# Mutating a nanobody against a Pseudomonas DUF4872 protein

Target, a Pseudomonas DUF4872 domain-containing protein (possibly just one domain of it): KLGDASLQEASVQLTAIGDNWRQFASACVRACRSKTEAPNFAPIADSLRAIAVQERGLMKELGAWAKRE

Starting nanobody (VHH, 118 residues): QVQLVESGGGLVQAGGSLRLSCVVSGSTLDNTILGWYRQAPGKQRELVAAIMSNGSTNYVDSVKGRFTISKDNAKKTVYLQMNSLKPEDTADYFCNLIDFSDGIEQVWGQGTQVTVSS

The two are predicted to dock like this:
């Protein structure tokens, strides 16, 4: 089945993305517990964008893959 | 304390290739996002590609298939291989590090200019 190998690759990529979100979420919790004034949102926004771009790329691959079938 | 030094920019004709390098000092590269951003004249700085601490990568649509981000942890260097360059890739390219080890900290390099002529 052609789809089995592609599904395994997609699963590996999705796991990596999930790990990235967990790391980001942990960092955000640490930033929110700071006693300083408001955190610098620029690195938070840039981190969010980087992980979101990764997710969008996977979704496009899955969409193209589904059309091929 | 953390410093990023880019190199490898220059003038190249459309269809050509360049490899950008960014040497990182003062970081173990653990728990980081390393990225390349670019800023063309009159435009906002935009993400081009990033490599996560787990080695996974991402690319914006306009460069996917043409650009490759990679890193060498022993040399503390992140690379951007740019192939099939187009005039619209002309920009100042910046290396970026985001460190999650203690909060969320960000460091920028000073940039390296890439000019693609038709």
């Amino acid at each position: 089945k052609l789809g089995d190998a592609s599904l395994q690759e997609a699963s590996v990529q999705l796991t990596a993305i999930g790990d990235n979100w967990r790391q980001f979420a942990s960092a955000c919790v640490r930033a929110c517990r700071s006693k300083t004034e408001a955190p610098n949102f620029a690195p938070i926004a840039d981190s969010l964008r980087a992980i979101a771009v990764q997710e969008r790329g996977l979704m496009k691959e899955l969409g193209a893959w589904a059309k091929r079938e | 304390q953390v410093q990023l030094v880019e190199s490898g920019g220059g003038l190249v004709q459309a269809g050509g290739s360049l490899r950008l390098s960014c040497v990182v000092s003062g970081s173990t590269l653990d728990n980081t996002i390393l990225g390349w951003y670019r800023q063309a004249p009159g435009k906002q700085r935009e993400l081009v590609a990033a490599i996560m601490s787990n080695g996974s990568t991402n690319y914006v649509d306009s460069v996917k298939g043409r650009f490759t981000i990679s890193k060498d942890n022993a040399k503390k260097t992140v690379y951007l291989q740019m192939n099939s360059l187009k005039p619209e890739d002309t920009a100042d390219y910046f290396c970026n590090l985001i460190d999650f080890s203690d909060g969320i900290e960000q460091v920028w390099g000073q940039g390296t200019q890439v000019t693609v002529s038709s």

The site lay on the target's helices, roughly from Ala16 to Ala31 and from Ala42 to Glu61. It mixed small or hydrophobic residues such as Ala27, Pro43, Ala50 and Val53 with polar ones such as Asn20, Gln23, Asp46, Ser47 and Gln54. All structures and outcomes here were computed, and none was tested experimentally.

Numbering is sequential along each chain, with no antibody scheme applied. Every mutation was in the nanobody, and each round was compared with the template, meaning the best design up to then.

## CDR3 positions 100 and 106

Round 1, F100L, was predicted to be harmful. In CDR3, Phe100 had rested against the target's Gln23, Ala27 and Ser47, while its backbone hydrogen-bonded to target Arg30. The leucine variant could not be placed with confidence. In this template, the smaller side chain may have covered too little of the surface between the helices.

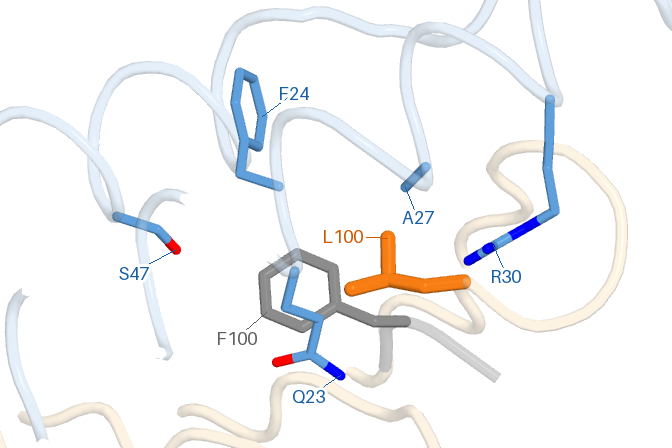
F100L near target Gln23, Phe24, Ala27, Arg30 and Ser47, with the old side chain gray, the new one orange and target residues blue. Here and below, any dashes link polar atoms that lie close in one sampled model; a bond that most other predictions lack is treated as absent in the text.

Q106S, in round 2, was also predicted to do harm. Gln106 of CDR3 had both leaned on target Pro43 and hydrogen-bonded to target Asp46. Serine can donate a hydrogen bond too, but probably lacked the reach, and no dependable binding mode emerged.

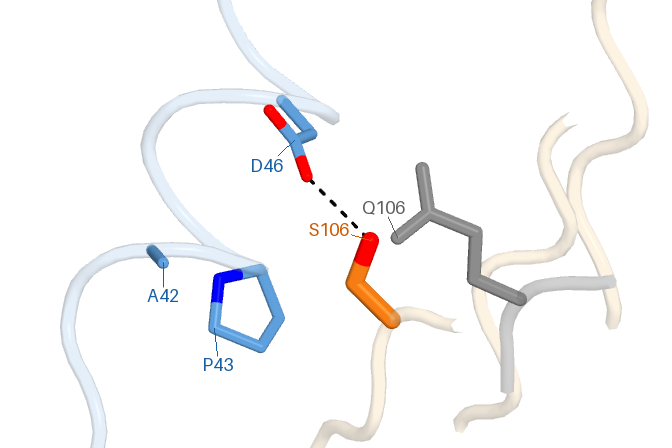
Q106S beside target Ala42, Pro43 and Asp46.

Round 3 tried Q106P, which was predicted to be very harmful and left the complex uncertain. Proline has no donor to offer the target's Asp46, and its ring could also have strained the backbone at the end of CDR3.

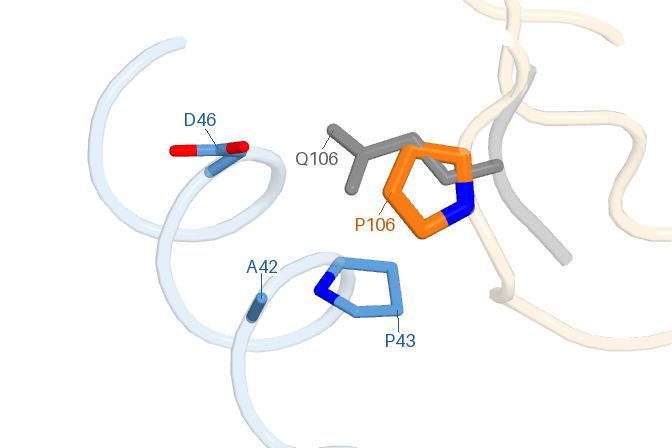
Q106P laid onto the template's pose, with target Ala42, Pro43 and Asp46.

## The CDR2 tip

In round 4, S53A was predicted to be harmless, with no real gain either. The nanobody's Ser53 had hydrogen-bonded to target Gln23, whereas alanine only grazed Asn20 and Gln23. Elsewhere, framework Val60 picked up a contact with target Val53. The hydroxyl seemed dispensable, but the template kept its serine.

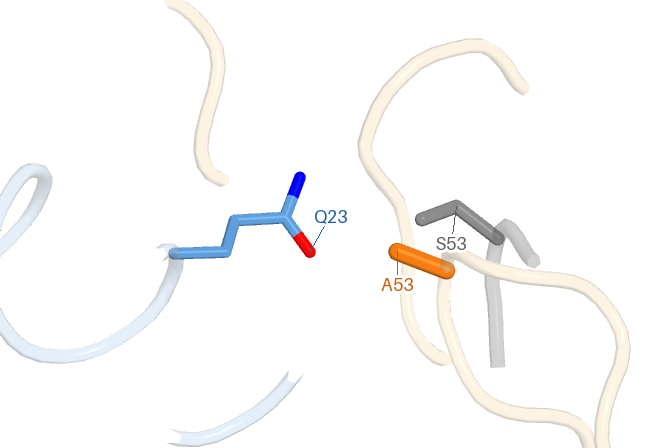
S53A next to target Gln23.

Next door, N54W was predicted to be harmful in round 5. The nanobody's Asn54 had made hydrogen bonds to the target's Ala16 backbone and to Asn20. With tryptophan, the docking became unreliable, plausibly because a bulky indole could not reproduce the bonding of a compact amide.

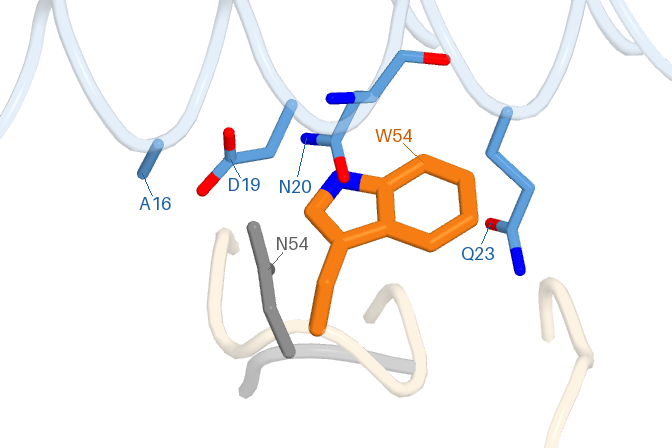
N54W overlaid on the template's pose, near target Ala16, Asp19, Asn20 and Gln23.

## The base of CDR3

Round 6 made I98V, and the prediction was that it was harmful. Ile98 of CDR3 had sat against target Asp46 and Ser47. Valine keeps the branching and is only one carbon smaller, yet the model no longer settled on an arrangement, which suggested a close fit at this spot.

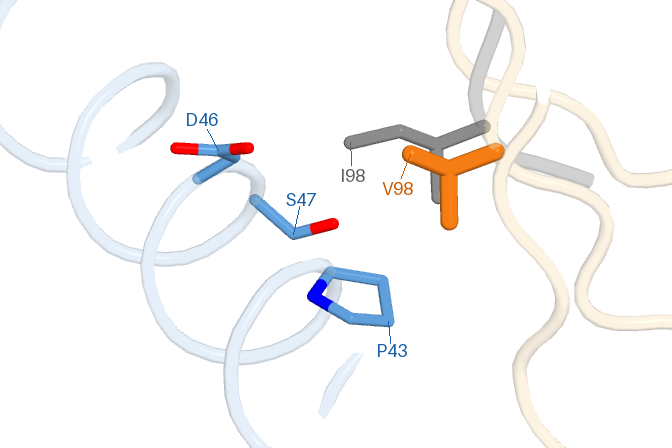
I98V facing target Pro43, Asp46 and Ser47.

I98K followed in round 7 and was predicted to be severely harmful. Lysine might in principle have paired with the target's Asp46, but no trustworthy complex supported that. A flexible, charged chain was probably a poor substitute for isoleucine's compact hydrophobic shape.

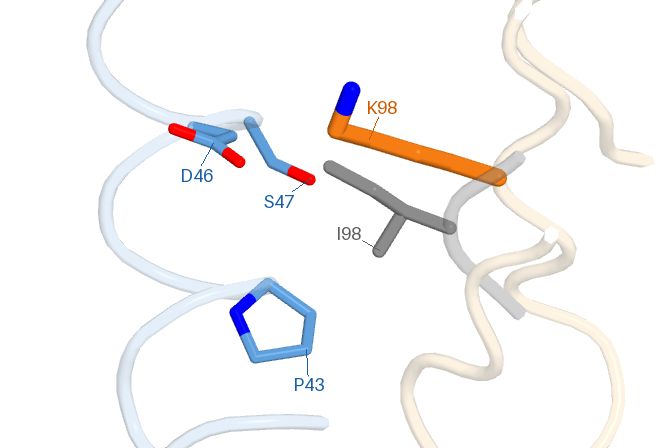
I98K with target Pro43, Asp46 and Ser47.

Round 8, Q106G, was predicted to be very harmful as well. Glycine removed the side chain that had met target Pro43 and Asp46, and the nanobody's position became doubtful. Extra backbone flexibility may have added to the cost.

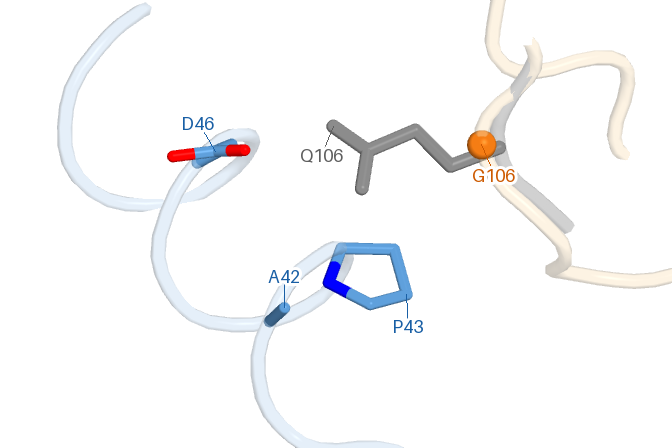
Q106G placed on the template's pose, beside target Ala42, Pro43 and Asp46.

For I98F in round 9, the prediction was again strongly harmful, with no clear docking. Phenylalanine preserved the hydrophobic character, but its ring may have crowded target Asp46 and Ser47. With smaller, charged and larger replacements all faring worse, position 98 appeared to need isoleucine's particular shape.

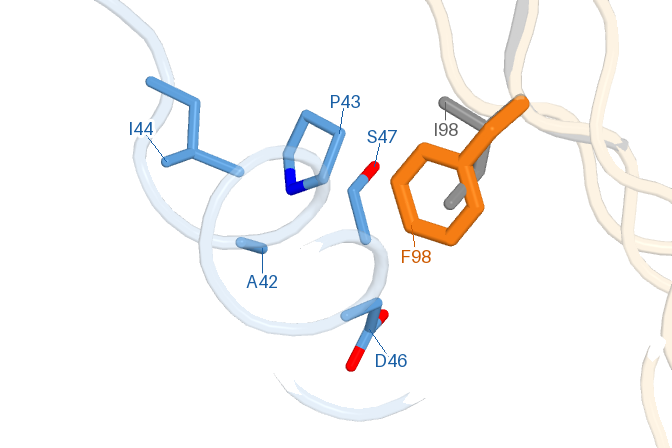
I98F superimposed on the template's pose, near target Ala42, Pro43, Ile44, Asp46 and Ser47.

Round 10 introduced Q106D, predicted to be highly harmful. It put a short, negatively charged side chain where glutamine had bonded to the target's Asp46. Repulsion between the carboxylates was a reasonable explanation, though the modelled complex was too uncertain to show it.

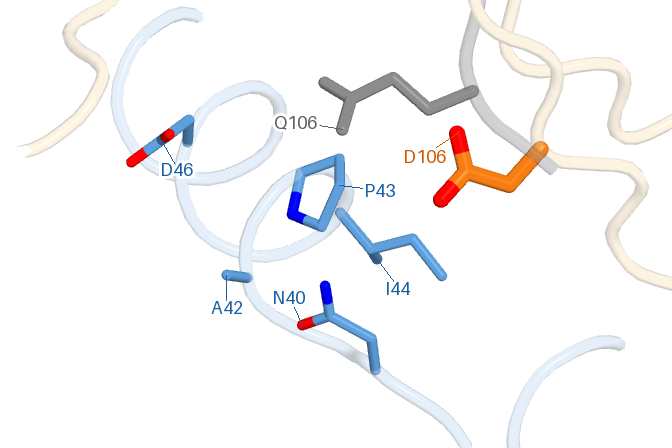
Q106D near target Asn40, Ala42, Pro43, Ile44 and Asp46.

## The surface between the helices

F100W, in round 11, was predicted to be very helpful. Tryptophan kept phenylalanine's contacts with target Gln23, Ala27 and Ser47, along with the backbone bond to Arg30. It also reached the target's Phe24 and Ile51 and hydrogen-bonded to Ser47. The indole likely suited this surface because it offers both a broad hydrophobic face and an NH donor, which phenylalanine lacks.

Other nanobody residues gained too: Ser101 made a backbone hydrogen bond to target Arg30, Ile104 met target Phe24, and Asp61 formed a salt bridge with target Arg56. The F100W design became the template.

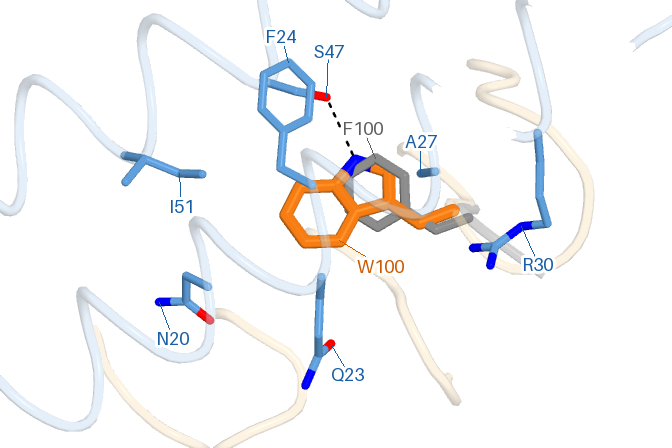
F100W among target Asn20, Gln23, Phe24, Ala27, Arg30, Ser47 and Ile51.

## Along the helix from Pro43 to Gln54

Round 12, N58L, was predicted to be very harmful. Asn58 in CDR2 had hydrogen-bonded to the backbone of target Ala50 and lain against target Val53 and Gln54. Leucine gave no convincing complex. It could not make that bond, and its forked hydrophobic end may have fitted badly so close to the helix.

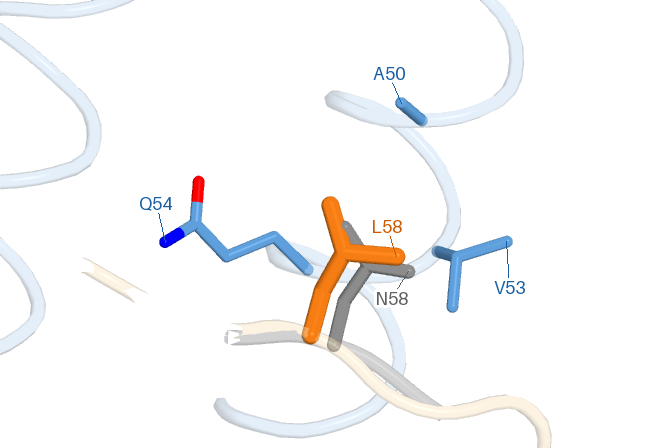
N58L against target Ala50, Val53 and Gln54.

In round 13, I33Y was predicted to do great harm. Ile33 of CDR1 had touched target Ser47, and with tyrosine the placement was unresolved. Crowding seemed a likely cause, since the nanobody's Ile98 and Trp100 already met that same serine.

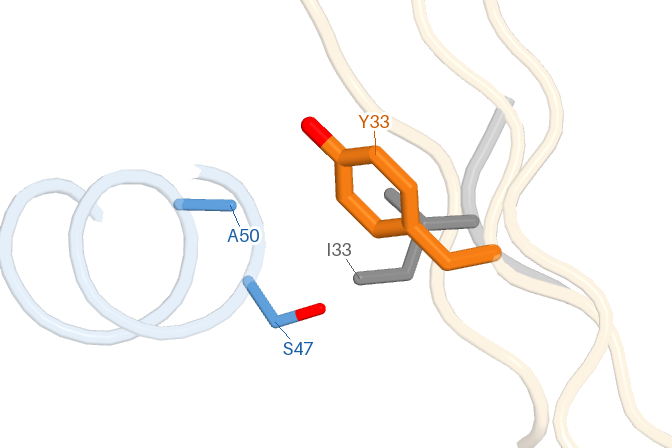
I33Y beside target Ser47 and Ala50.

Q106W came in round 14 and was predicted to be strongly harmful, leaving no credible pose. Tryptophan can stack on proline and donate a hydrogen bond, but it apparently could not meet target Pro43 and Asp46 as the slender, flexible glutamine had. None of the replacements at position 106 matched the original.

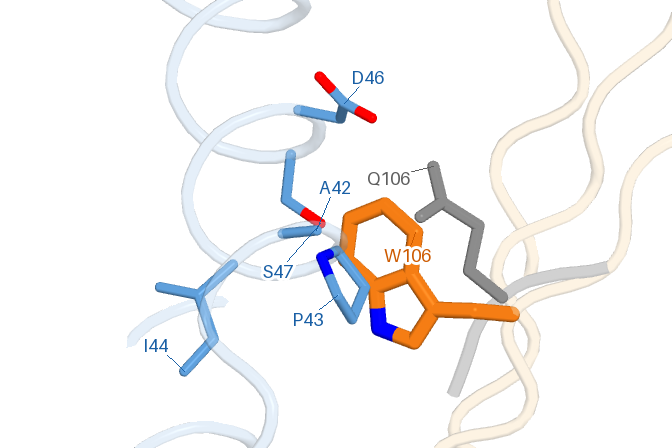
Q106W laid onto the template's pose, with target Ala42, Pro43, Ile44, Asp46 and Ser47.

Round 15 tested A50R, which was predicted to be very harmful. The nanobody's Ala50, in CDR2, had made no consistent contact, while the arginine pressed on the target's own Ala50. Nanobody Ile98 gained a contact with target Pro43, and Trp100 gained one with target Asn20.

However, framework Leu47 lost touch with target Ala50 and Val53, and CDR2's Asn54 lost its bond to target Asn20. The long side chain seemed to have nudged the nanobody out of position without finding a charged partner.

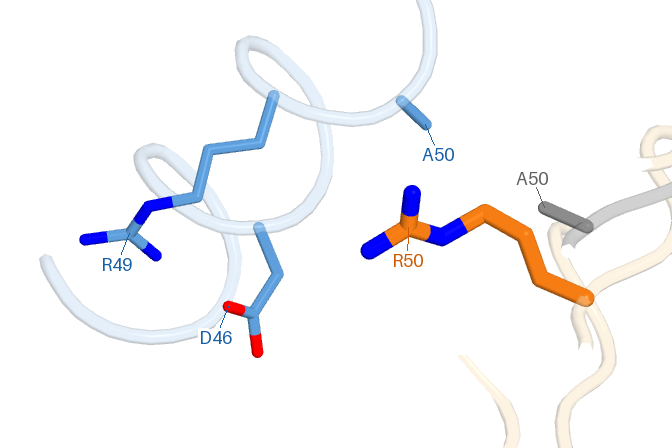
A50R near the target's Asp46, Arg49 and Ala50.

N58A, in round 16, was predicted to be helpful. Alanine gave up the hydrogen bond to the target's Ala50 backbone but still rested on its Val53 and Gln54. Framework Lys64 also gained a hydrogen bond to the backbone of target Gly57.

Both alanine and leucine lacked asparagine's bond, so its loss alone could not explain round 12. Size was the likelier difference, with a methyl group perhaps letting this strand sit more comfortably against the helix. N58A was carried forward with F100W as the new template.

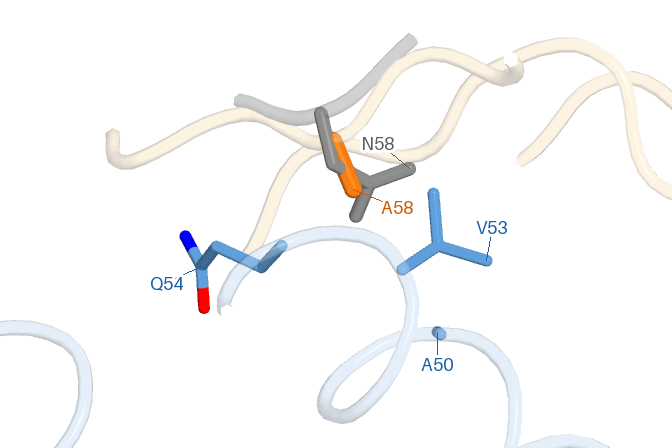
N58A with target Ala50, Val53 and Gln54.

## Around Asn20 and Gln23

In round 17, W100L was predicted to be harmless, leaving the design about level with the template. Leucine retained the contacts with target Gln23 and Ala27 and the backbone bond to Arg30, but lost those with Phe24, Ser47 and Ile51. Meanwhile, nanobody Asn31 and Ser53 gained hydrogen bonds to target Gln23, Met52 reached target Gln54, and Val60 slipped off target Val53.

Leucine here had been harmful in round 1, against phenylalanine and with Asn58 still present. Its effect therefore seemed to depend on the background, although the contacts did not fully explain why. The template kept Trp100.

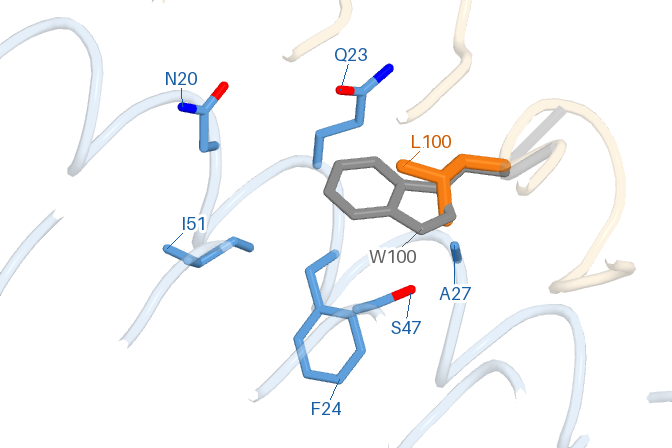
W100L among target Asn20, Gln23, Phe24, Ala27, Ser47 and Ile51.

Round 18, N54I, was predicted to be severely harmful. Isoleucine still touched target Ala16, but could not make asparagine's hydrogen bonds to that residue's backbone or to Asn20. Farther off, the nanobody lost the bond from its Thr57 backbone to target Gln54 and the one from Lys64 to target Gly57. Together with N54W, this suggested that the CDR2 tip needed its small polar amide, possibly to steady the neighboring strand too.

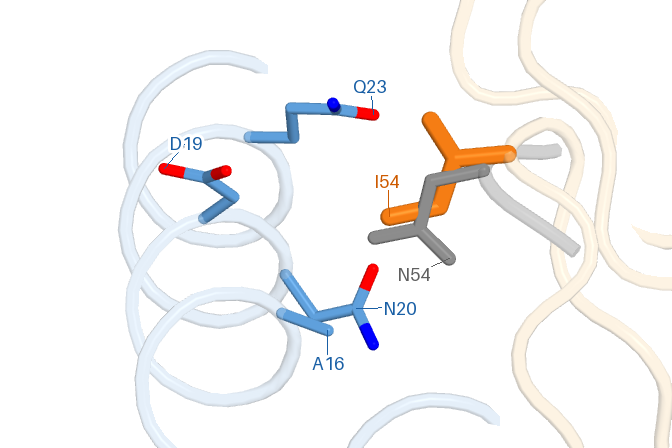
N54I beside target Ala16, Asp19, Asn20 and Gln23.

## The whole interface

The best design overall was N58A/F100W. It was predicted to be far better than the start, with moderate confidence in its modelled interface.

Final sequence: QVQLVESGGGLVQAGGSLRLSCVVSGSTLDNTILGWYRQAPGKQRELVAAIMSNGSTAYVDSVKGRFTISKDNAKKTVYLQMNSLKPEDTADYFCNLIDWSDGIEQVWGQGTQVTVSS

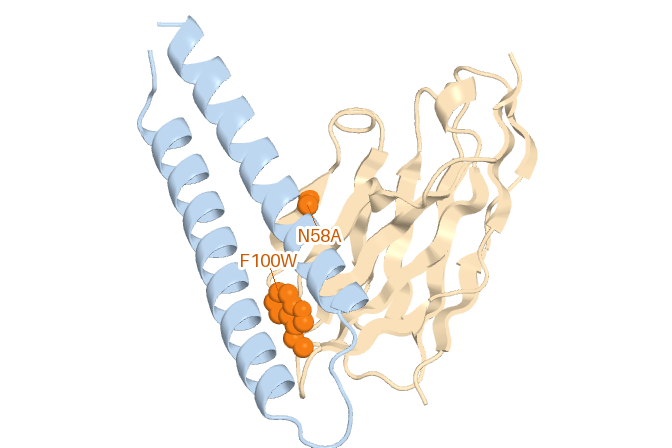
The final complex, with the target pale blue, the nanobody pale orange and the side chains changed by N58A/F100W as orange spheres.

In CDR3, the predictions favored tryptophan at position 100, spanning the target's Phe24, Ala27, Ser47 and Ile51, though leucine did about as well once Ala58 was present. They also favored isoleucine at 98 and glutamine at 106, both against target Asp46. In CDR2, they favored asparagine at 54 for its hydrogen bonds and a small alanine at 58, while position 53 tolerated either serine or alanine.

The nanobody's Met52, Ser56 and Ile104 added to the modelled interface, as did framework Tyr37, Leu47 and the salt bridges from Asp61 and Lys64, but none of these was varied.

The changes the predictions disfavored were added bulk at nanobody positions 33, 50 and 98, leucine at 58, and hydrophobic replacements at 54. Near target Asp46, they also argued against shortening the side chain at 98 or 106, putting lysine at 98, or placing an acid, proline or large ring at 106.